Side-chain replacements in a nanobody against ribosomal protein L30

The target is the 50S ribosomal protein L30 from Candidatus Woesearchaeota. The site considered here is a patch of helices and loops that mixes charged and hydrophobic side chains.

Target sequence: MAKKQKAQDQQVVGEDSTLKELRQKITDNKVVLGTERVLKALREQAVERVLVARNCPDQIRNDLVHYAALVNIPIITLGLNNEELGVFCKKNFFVSVLATQ

Starting nanobody (VHH), 120 residues: QVQLQESGGGLVQPGGSLRLSCTASESIFRIISMGWYRQISGKERELVARIYSSGGLKDYSDSVKGRFTITRDNTKNTVYLQMNSLKRGDTAVYYCNAAVLWPDEIEDIWGQGTQVTVSS

In silico complex, binder last:
């Protein structure tokens, strides 16, 4: 039963409804981008969920799993890689980690 | 640099169909996604549909979901937008877009735009 949360968090979710909800949050300016900003938002308990790119490094994912578990926040793995998630977020840089609020 | 060649616009009646195509010129830039935005008169340019290079995920605006289909042919440099069940509200200038990587930044490349007019 160890690491049950990590194994579930590695499932890829690229579903239309997840991306639709994310786009609405981006439009509403209710998104935090970047690992350090997400970790800060988790400590402040100001996160609805965490979303990570398909190719998010394991070290970063493991840190997020640890801290998100402390505050009961789900982590979703998107079917987009960091380059594509950057495009989705309307940024000119890569996005590996984000959180909705 | 990358250049986009668009085609397929025109005038149709409500309920009709059009197919847009867009071909990106050969370049050293890596294409991350291709798709269409539109600008309805008096409004900001908005996403219509996009297809991502990795895995081929597709992203549609709510206003066109179920009516428009974006596809990529056997070359990843050409995309098509099949526009069915057109409504007067779909009247707009449609711009092909490609997001490209060069060298460490994502840049948007835009086509010249093609008019789609839905009118009886």
């Amino acid at each position: 039963m160890a690491k049950k949360q990590k194994a579930q968090d590695q499932q890829v979710v690229g579903e239309d409804s997840t991306l639709k909800e994310l786009r609405q949050k981006i439009t509403d300016n209710k998104v935090v981008l970047g690992t350090e900003r997400v970790l800060k938002a988790l400590r402040e308990q100001a996160v609805e969920r965490v979303l990570v790119a398909r190719n998010c490094p394991d070290q970063i994912r493991n840190d997020l799993v640890h801290y998100a578990a402390l505050v009961n926040i789900p982590i979703i793995t998107l079917g987009l890689n960091n380059e594509e998630l950057g495009v989705f977020c309307k940024k000119n840089f890569f996005v590996s980690v984000l959180a909705t609020q | 640099q990358v250049q986009l060649q668009e085609s397929g616009g025109g005038l149709v009646q409500p309920g009709g169909s059009l197919r847009l195509s867009c071909t990106a010129s050969e370049s050293i830039f890596r294409i991350i996604s291709m798709g269409w935005y539109r600008q309805i008169s008096g409004k900001e340019r908005e996403l219509v549909a996009r297809i991502y290079s990795s895995g081929g995920l597709k992203d549609y605006s709510d206003s066109v979901k179920g009516r428009f289909t974006i596809t990529r042919d056997n070359t990843k440099n050409t995309v098509y937008l099949q526009m069915n069940s057109l409504k007067r509200g779909d009247t707009a200038v449609y711009y092909c877009n490609a997001a490209v990587l060069w060298p460490d930044e994502i840049e948007d490349i835009w086509g010249q735009g093609t008019q789609v007019t839905v009118s009886s």

Numbering runs sequentially along each chain and follows no antibody scheme. Every structure, gain, loss and neutral effect below is a computational estimate rather than a measurement. Each mutant is built on and compared with the reference, meaning the best design so far.

D59Y changes the binder's CDR2. The starting design has no reliably modelled placement on the target, so Asp59 has no known partner. Predicted affinity is diminished versus the reference. The mutant cannot be placed reliably either, which leaves the loss unexplained.

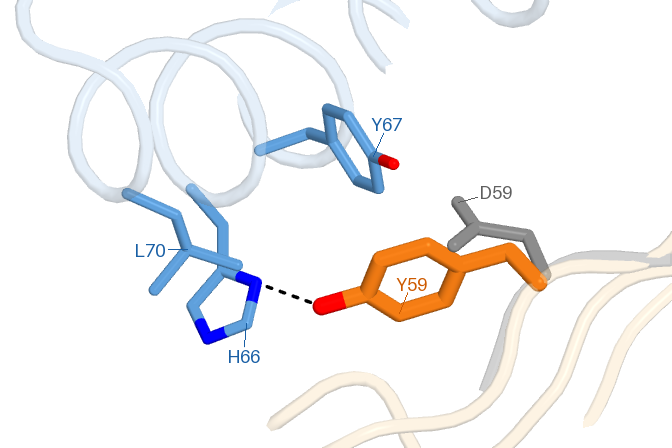
D59Y, with the old binder laid onto the new pose, shows the old side chain in gray, the new one in orange and target His66, Tyr67 and Leu70 in blue. The close-ups each come from a single predicted structure, whose polar contacts are dashed; the text follows the consensus of the predictions, so the two can differ.

S54N puts an amide in place of the CDR2 hydroxyl of Ser54, whose contacts are likewise unknown. It likely makes a looser binder than the reference. The pose stays too uncertain to say why.

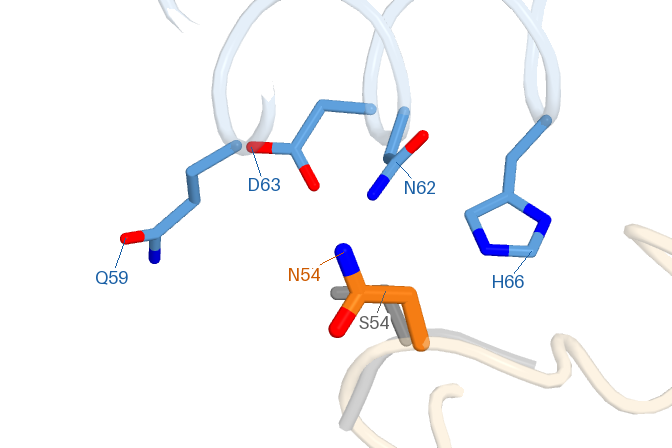
S54N with target Gln59, Asn62, Asp63 and His66, the old binder laid onto the new pose.

I106D swaps a hydrophobic CDR3 residue for an acid. The predicted effect on binding is a loss. Neither side chain can be assigned trustworthy contacts.

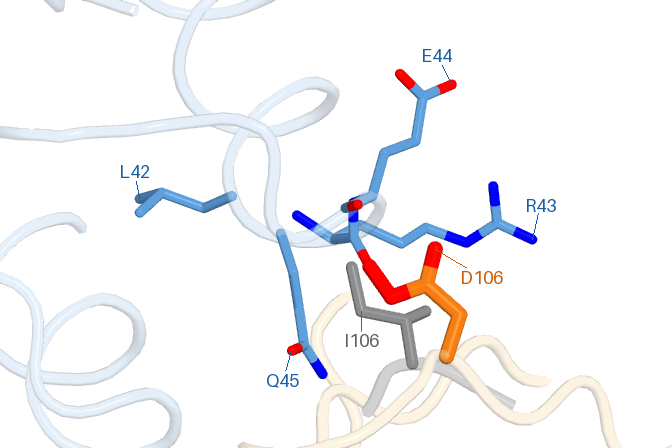
I106D with target Leu42, Arg43, Glu44 and Gln45, the old binder laid onto the new pose.

D59N and L101F together remove a charge from CDR2 and add a ring to CDR3. Introducing them lowers the computed affinity. No dependable pose emerges, and the two effects cannot be separated.

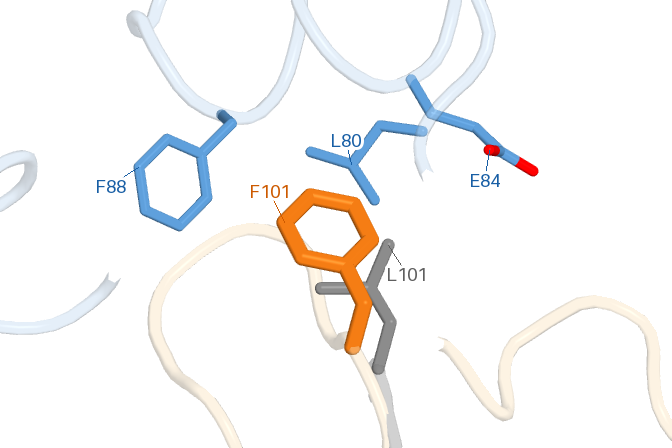
L101F with target Leu80, Glu84 and Phe88, the old binder laid onto the new pose.

S54P and L57R bring a proline and a positive charge into CDR2. Modelled binding deteriorates. The placement is again unresolved, and the starting design is still the reference.

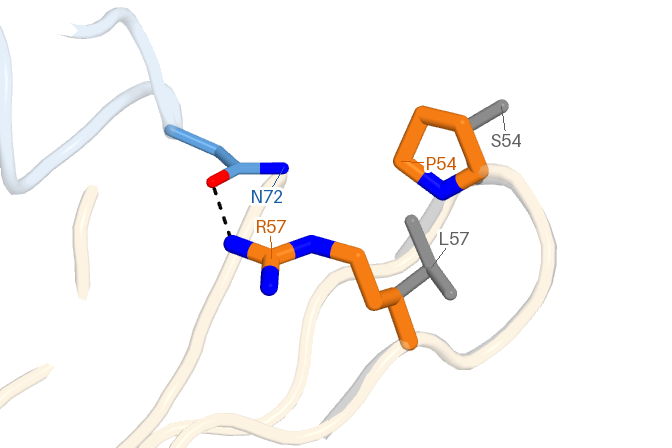
S54P and L57R with target Asn72, the old binder laid onto the new pose.

L101P replaces CDR3 Leu101, which has no established partner. Recognition of the target is predicted to be better, and this mutant becomes the reference. The complex now has a credible pose, with Pro101 resting against target Phe94. Proline restricts the backbone, so it may hold CDR3 in a shape that suits this surface.

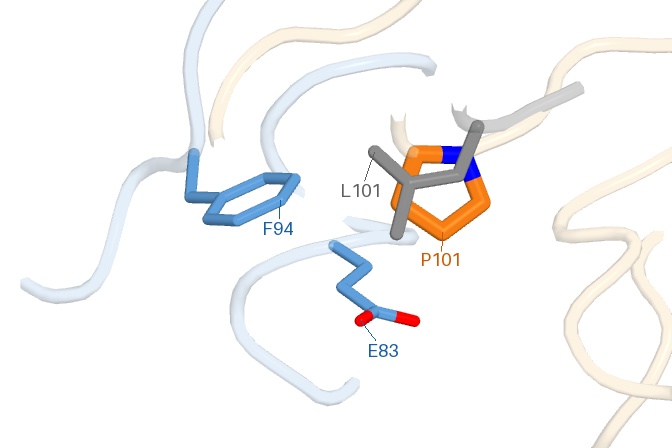
L101P with target Glu83 and Phe94.

D59A removes the carboxylate of Asp59, which in the reference forms a salt bridge with target Arg23. Predicted affinity is sharply diminished. The binder also loses its defined placement, suggesting that the charge pair helps anchor it.

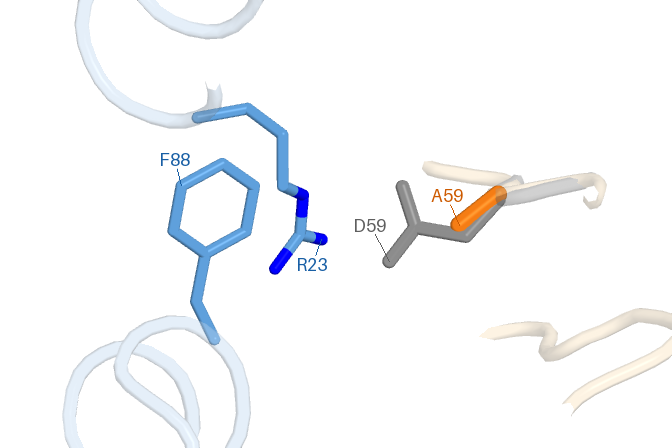
D59A laid onto the earlier pose, with target Arg23 and Phe88.

D59F trades the same partner of target Arg23 for an aromatic ring. This likely makes a much looser binder. The pose becomes uncertain again, so hydrophobic bulk seems no substitute for the acid.

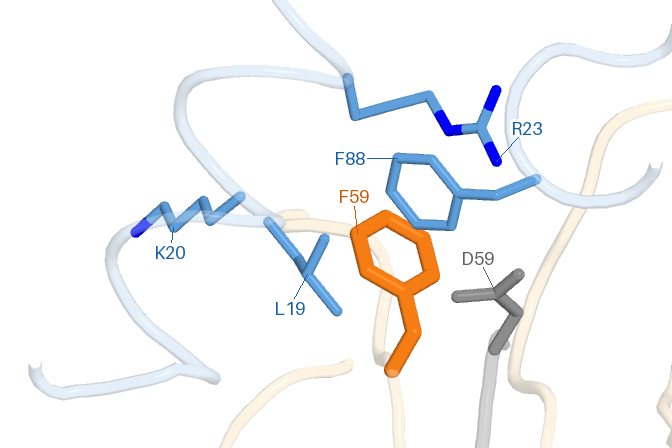
D59F with target Leu19, Lys20, Arg23 and Phe88.

D59E lengthens the acid facing target Arg23 by one methylene. The computed result is a gain, and Glu59 is carried forward. It keeps the salt bridge and also lies against target Phe88. Nearby, binder Tyr52 picks up target Leu80, binder Leu57 leaves target Phe88, and binder Arg50 comes close to the like-charged target Arg23. The extra reach probably allows a better overall fit while preserving the charge pair.

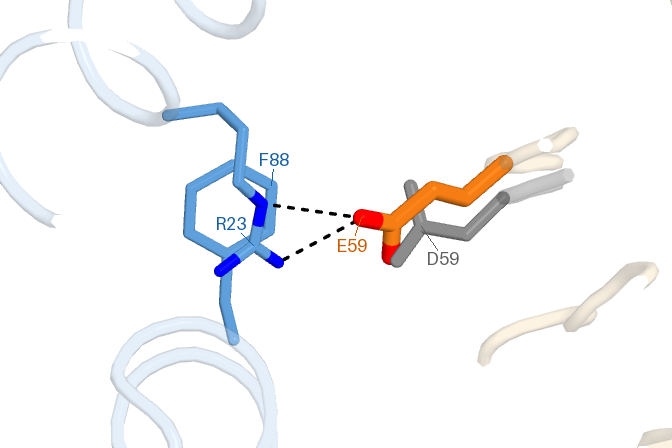
D59E with target Arg23 and Phe88.

I106L moves a branch point in CDR3. Ile106 nestles among target Gly86, Val87, Asn92, Phe93 and Phe94, and shares a backbone-to-backbone hydrogen bond with that asparagine. Introducing leucine greatly lowers the expected affinity. No reliable pose remains. Since the two residues are equal in size and both hydrophobic, this spot seems to select for isoleucine's beta-branched shape.

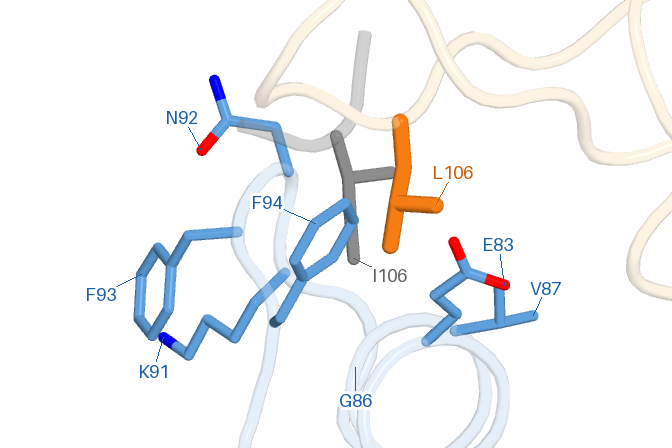
I106L with target Gly86, Val87, Asn92, Phe93 and Phe94.

R50H replaces the CDR2 arginine that touches target Val87 and sits near the positive target Arg23. Modelled binding remains comparable, and the reference keeps Arg50. His50 only grazes Val87, while binder Ala99 gains contact with it. Relief of charge repulsion may be offsetting the reduced packing at position 50.

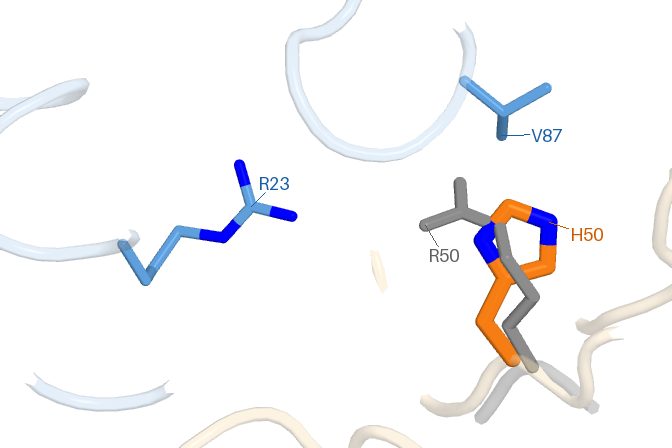
R50H with target Arg23 and Val87.

S54L replaces binder Ser54, which now hydrogen bonds to target Arg54 and Glu84 and also has a backbone hydrogen bond to that glutamate. Predicted recognition is far poorer. The mutant has no trustworthy placement, plausibly because a bulky nonpolar group cannot satisfy these charged neighbours.

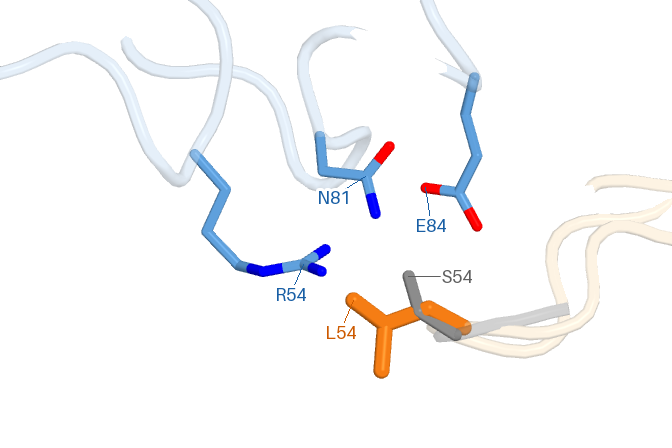
S54L laid onto the earlier pose, with target Arg54, Asn81 and Glu84.

Y52P and S53T alter adjacent CDR2 residues. Tyr52 lies across target Leu80, Glu84, Val87 and Phe88, and the Ser53 backbone hydrogen bonds to target Glu84. Computed affinity is greatly diminished, and the pose is no longer well defined. Losing the ring and constraining the backbone is a reasonable explanation, although neither replacement is tested alone.

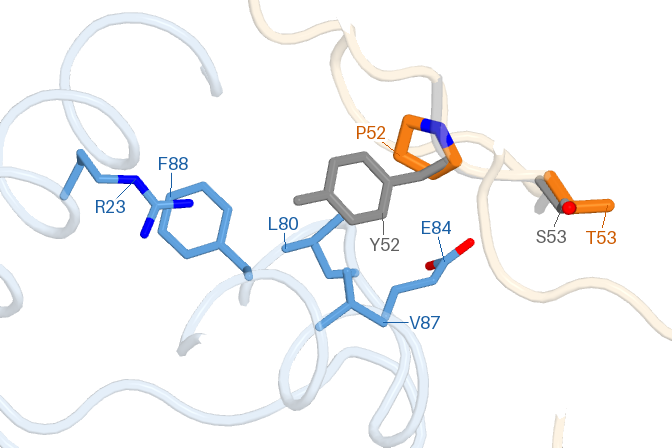
Y52P and S53T laid onto the earlier pose, with target Arg23, Leu80, Glu84, Val87 and Phe88.

S54E and P101S change the serine bonded to target Arg54 and Glu84, along with the proline on target Phe94. The pair likely makes a looser binder. Glu54 contacts target Glu84 and keeps the backbone bond to it, but loses the serine's other hydrogen bonds. Ser101 still meets target Phe94, and binder Ala99 reaches target Val87. Two acids side by side, a floppier CDR3, or both could account for the cost.

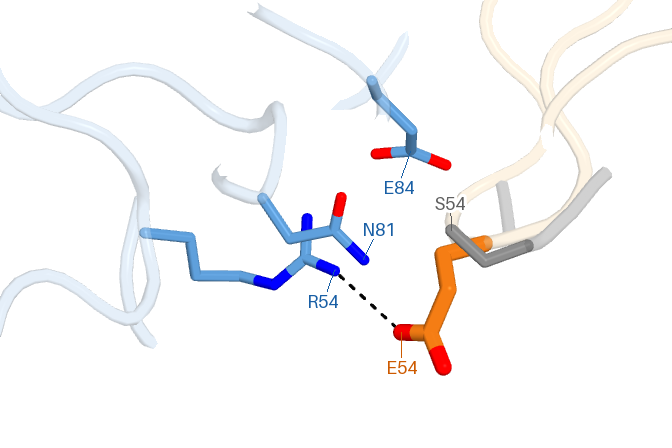
S54E with target Arg54, Asn81 and Glu84.

G55A and E105R add a methyl to CDR2 and reverse a charge in CDR3. Gly55 only brushes target Glu84, and Glu105 only brushes target Asn92 and Phe94. The prediction is a large gain, and both replacements enter the reference. Ala55 packs against target Leu80 and makes a backbone hydrogen bond to target Glu84, while binder Ser54 gives up its side-chain bond to that glutamate. Arg105 touches the target as lightly as its predecessor. The visible new contacts belong to Ala55, but the charge reversal could also matter, so the credit stays with the pair.

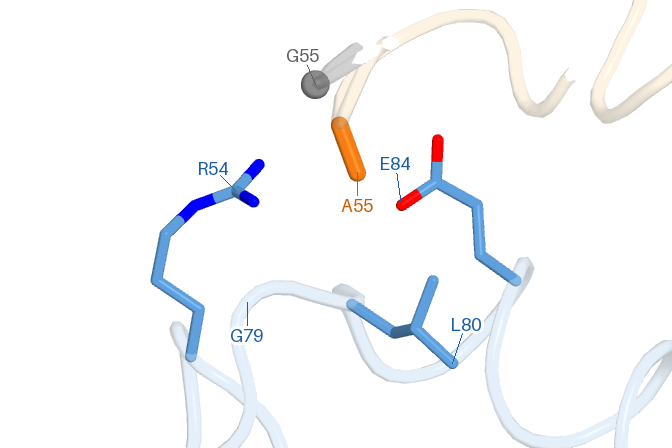
G55A with target Arg54, Gly79, Leu80 and Glu84.

I106H puts a polar ring where Ile106 contacts target Gly86, Val87 and the loop from Asn92 to Phe94. Introducing it lowers the predicted affinity by a wide margin. His106 retains target Val87 and Asn92, including the backbone bond, and adds a hydrogen bond to the backbone of target Lys91. However, it loses target Gly86, Phe93 and Phe94, and binder Ile32 comes off Val87. The new polar bond apparently cannot repay that much lost packing.

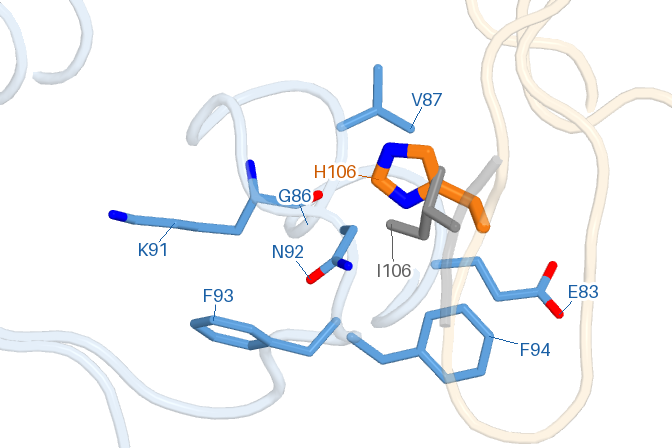
I106H with target Gly86, Val87, Lys91, Asn92, Phe93 and Phe94.

P103K replaces a CDR3 proline that has no consistent contact with the target. Modelled binding improves, and the mutant becomes the reference. Lys103 has no lasting partner either, so contacts do not explain the gain. An effect on loop shape or overall charge is possible.

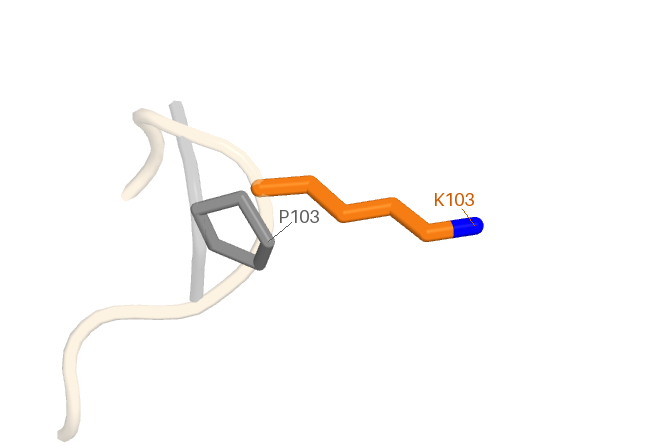
P103K, with no target residue close enough to be drawn.

The best design overall carries L101P, D59E, G55A, E105R and P103K. It has a confidently modelled interface and is predicted to bind far better than the start.

Final sequence: QVQLQESGGGLVQPGGSLRLSCTASESIFRIISMGWYRQISGKERELVARIYSSAGLKEYSDSVKGRFTITRDNTKNTVYLQMNSLKRGDTAVYYCNAAVPWKDRIEDIWGQGTQVTVSS

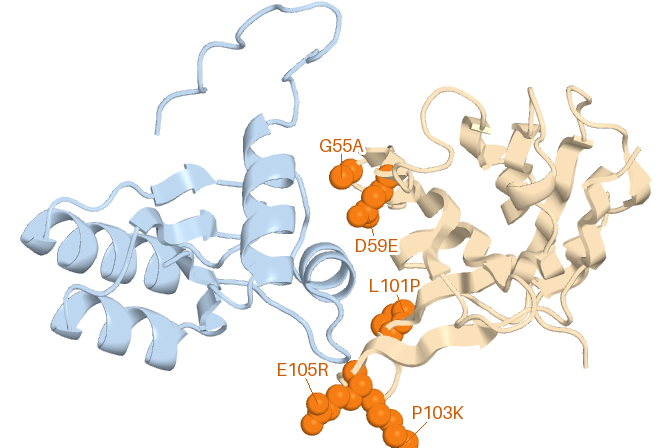
The whole final complex, with the target in pale blue, the binder in pale orange and the side chains that differ from the start as orange spheres.

The predictions favor a binder that covers the target's hydrophobic patch closely and pairs with the charges around it. In CDR3, that means isoleucine at 106 against target Gly86, Val87 and Asn92 to Phe94, with proline at 101 on Phe94. Arg105 hydrogen bonds to target Asn92 in the final model, and lysine is preferred to proline at 103. CDR1 contributes Ile32 against target Glu83, Glu84 and Val87, plus a salt bridge from Arg30 to target Glu83, though neither position is varied.

In CDR2, the favored arrangement has an acid at 59 for target Arg23, with glutamate ahead of aspartate. Tyr52 spans target Leu80, Val87 and Phe88, and Leu57 meets target Leu19 and Leu80. Small residues at 53 to 55 offer their backbone to target Glu84, and Ser54 also bonds to target Arg54. Binder position 50 accepts arginine or histidine. The predictions argue against removing the acid at 59, enlarging Ser54, combining proline at 52 with threonine at 53, or exchanging Ile106 for a polar residue or even for leucine.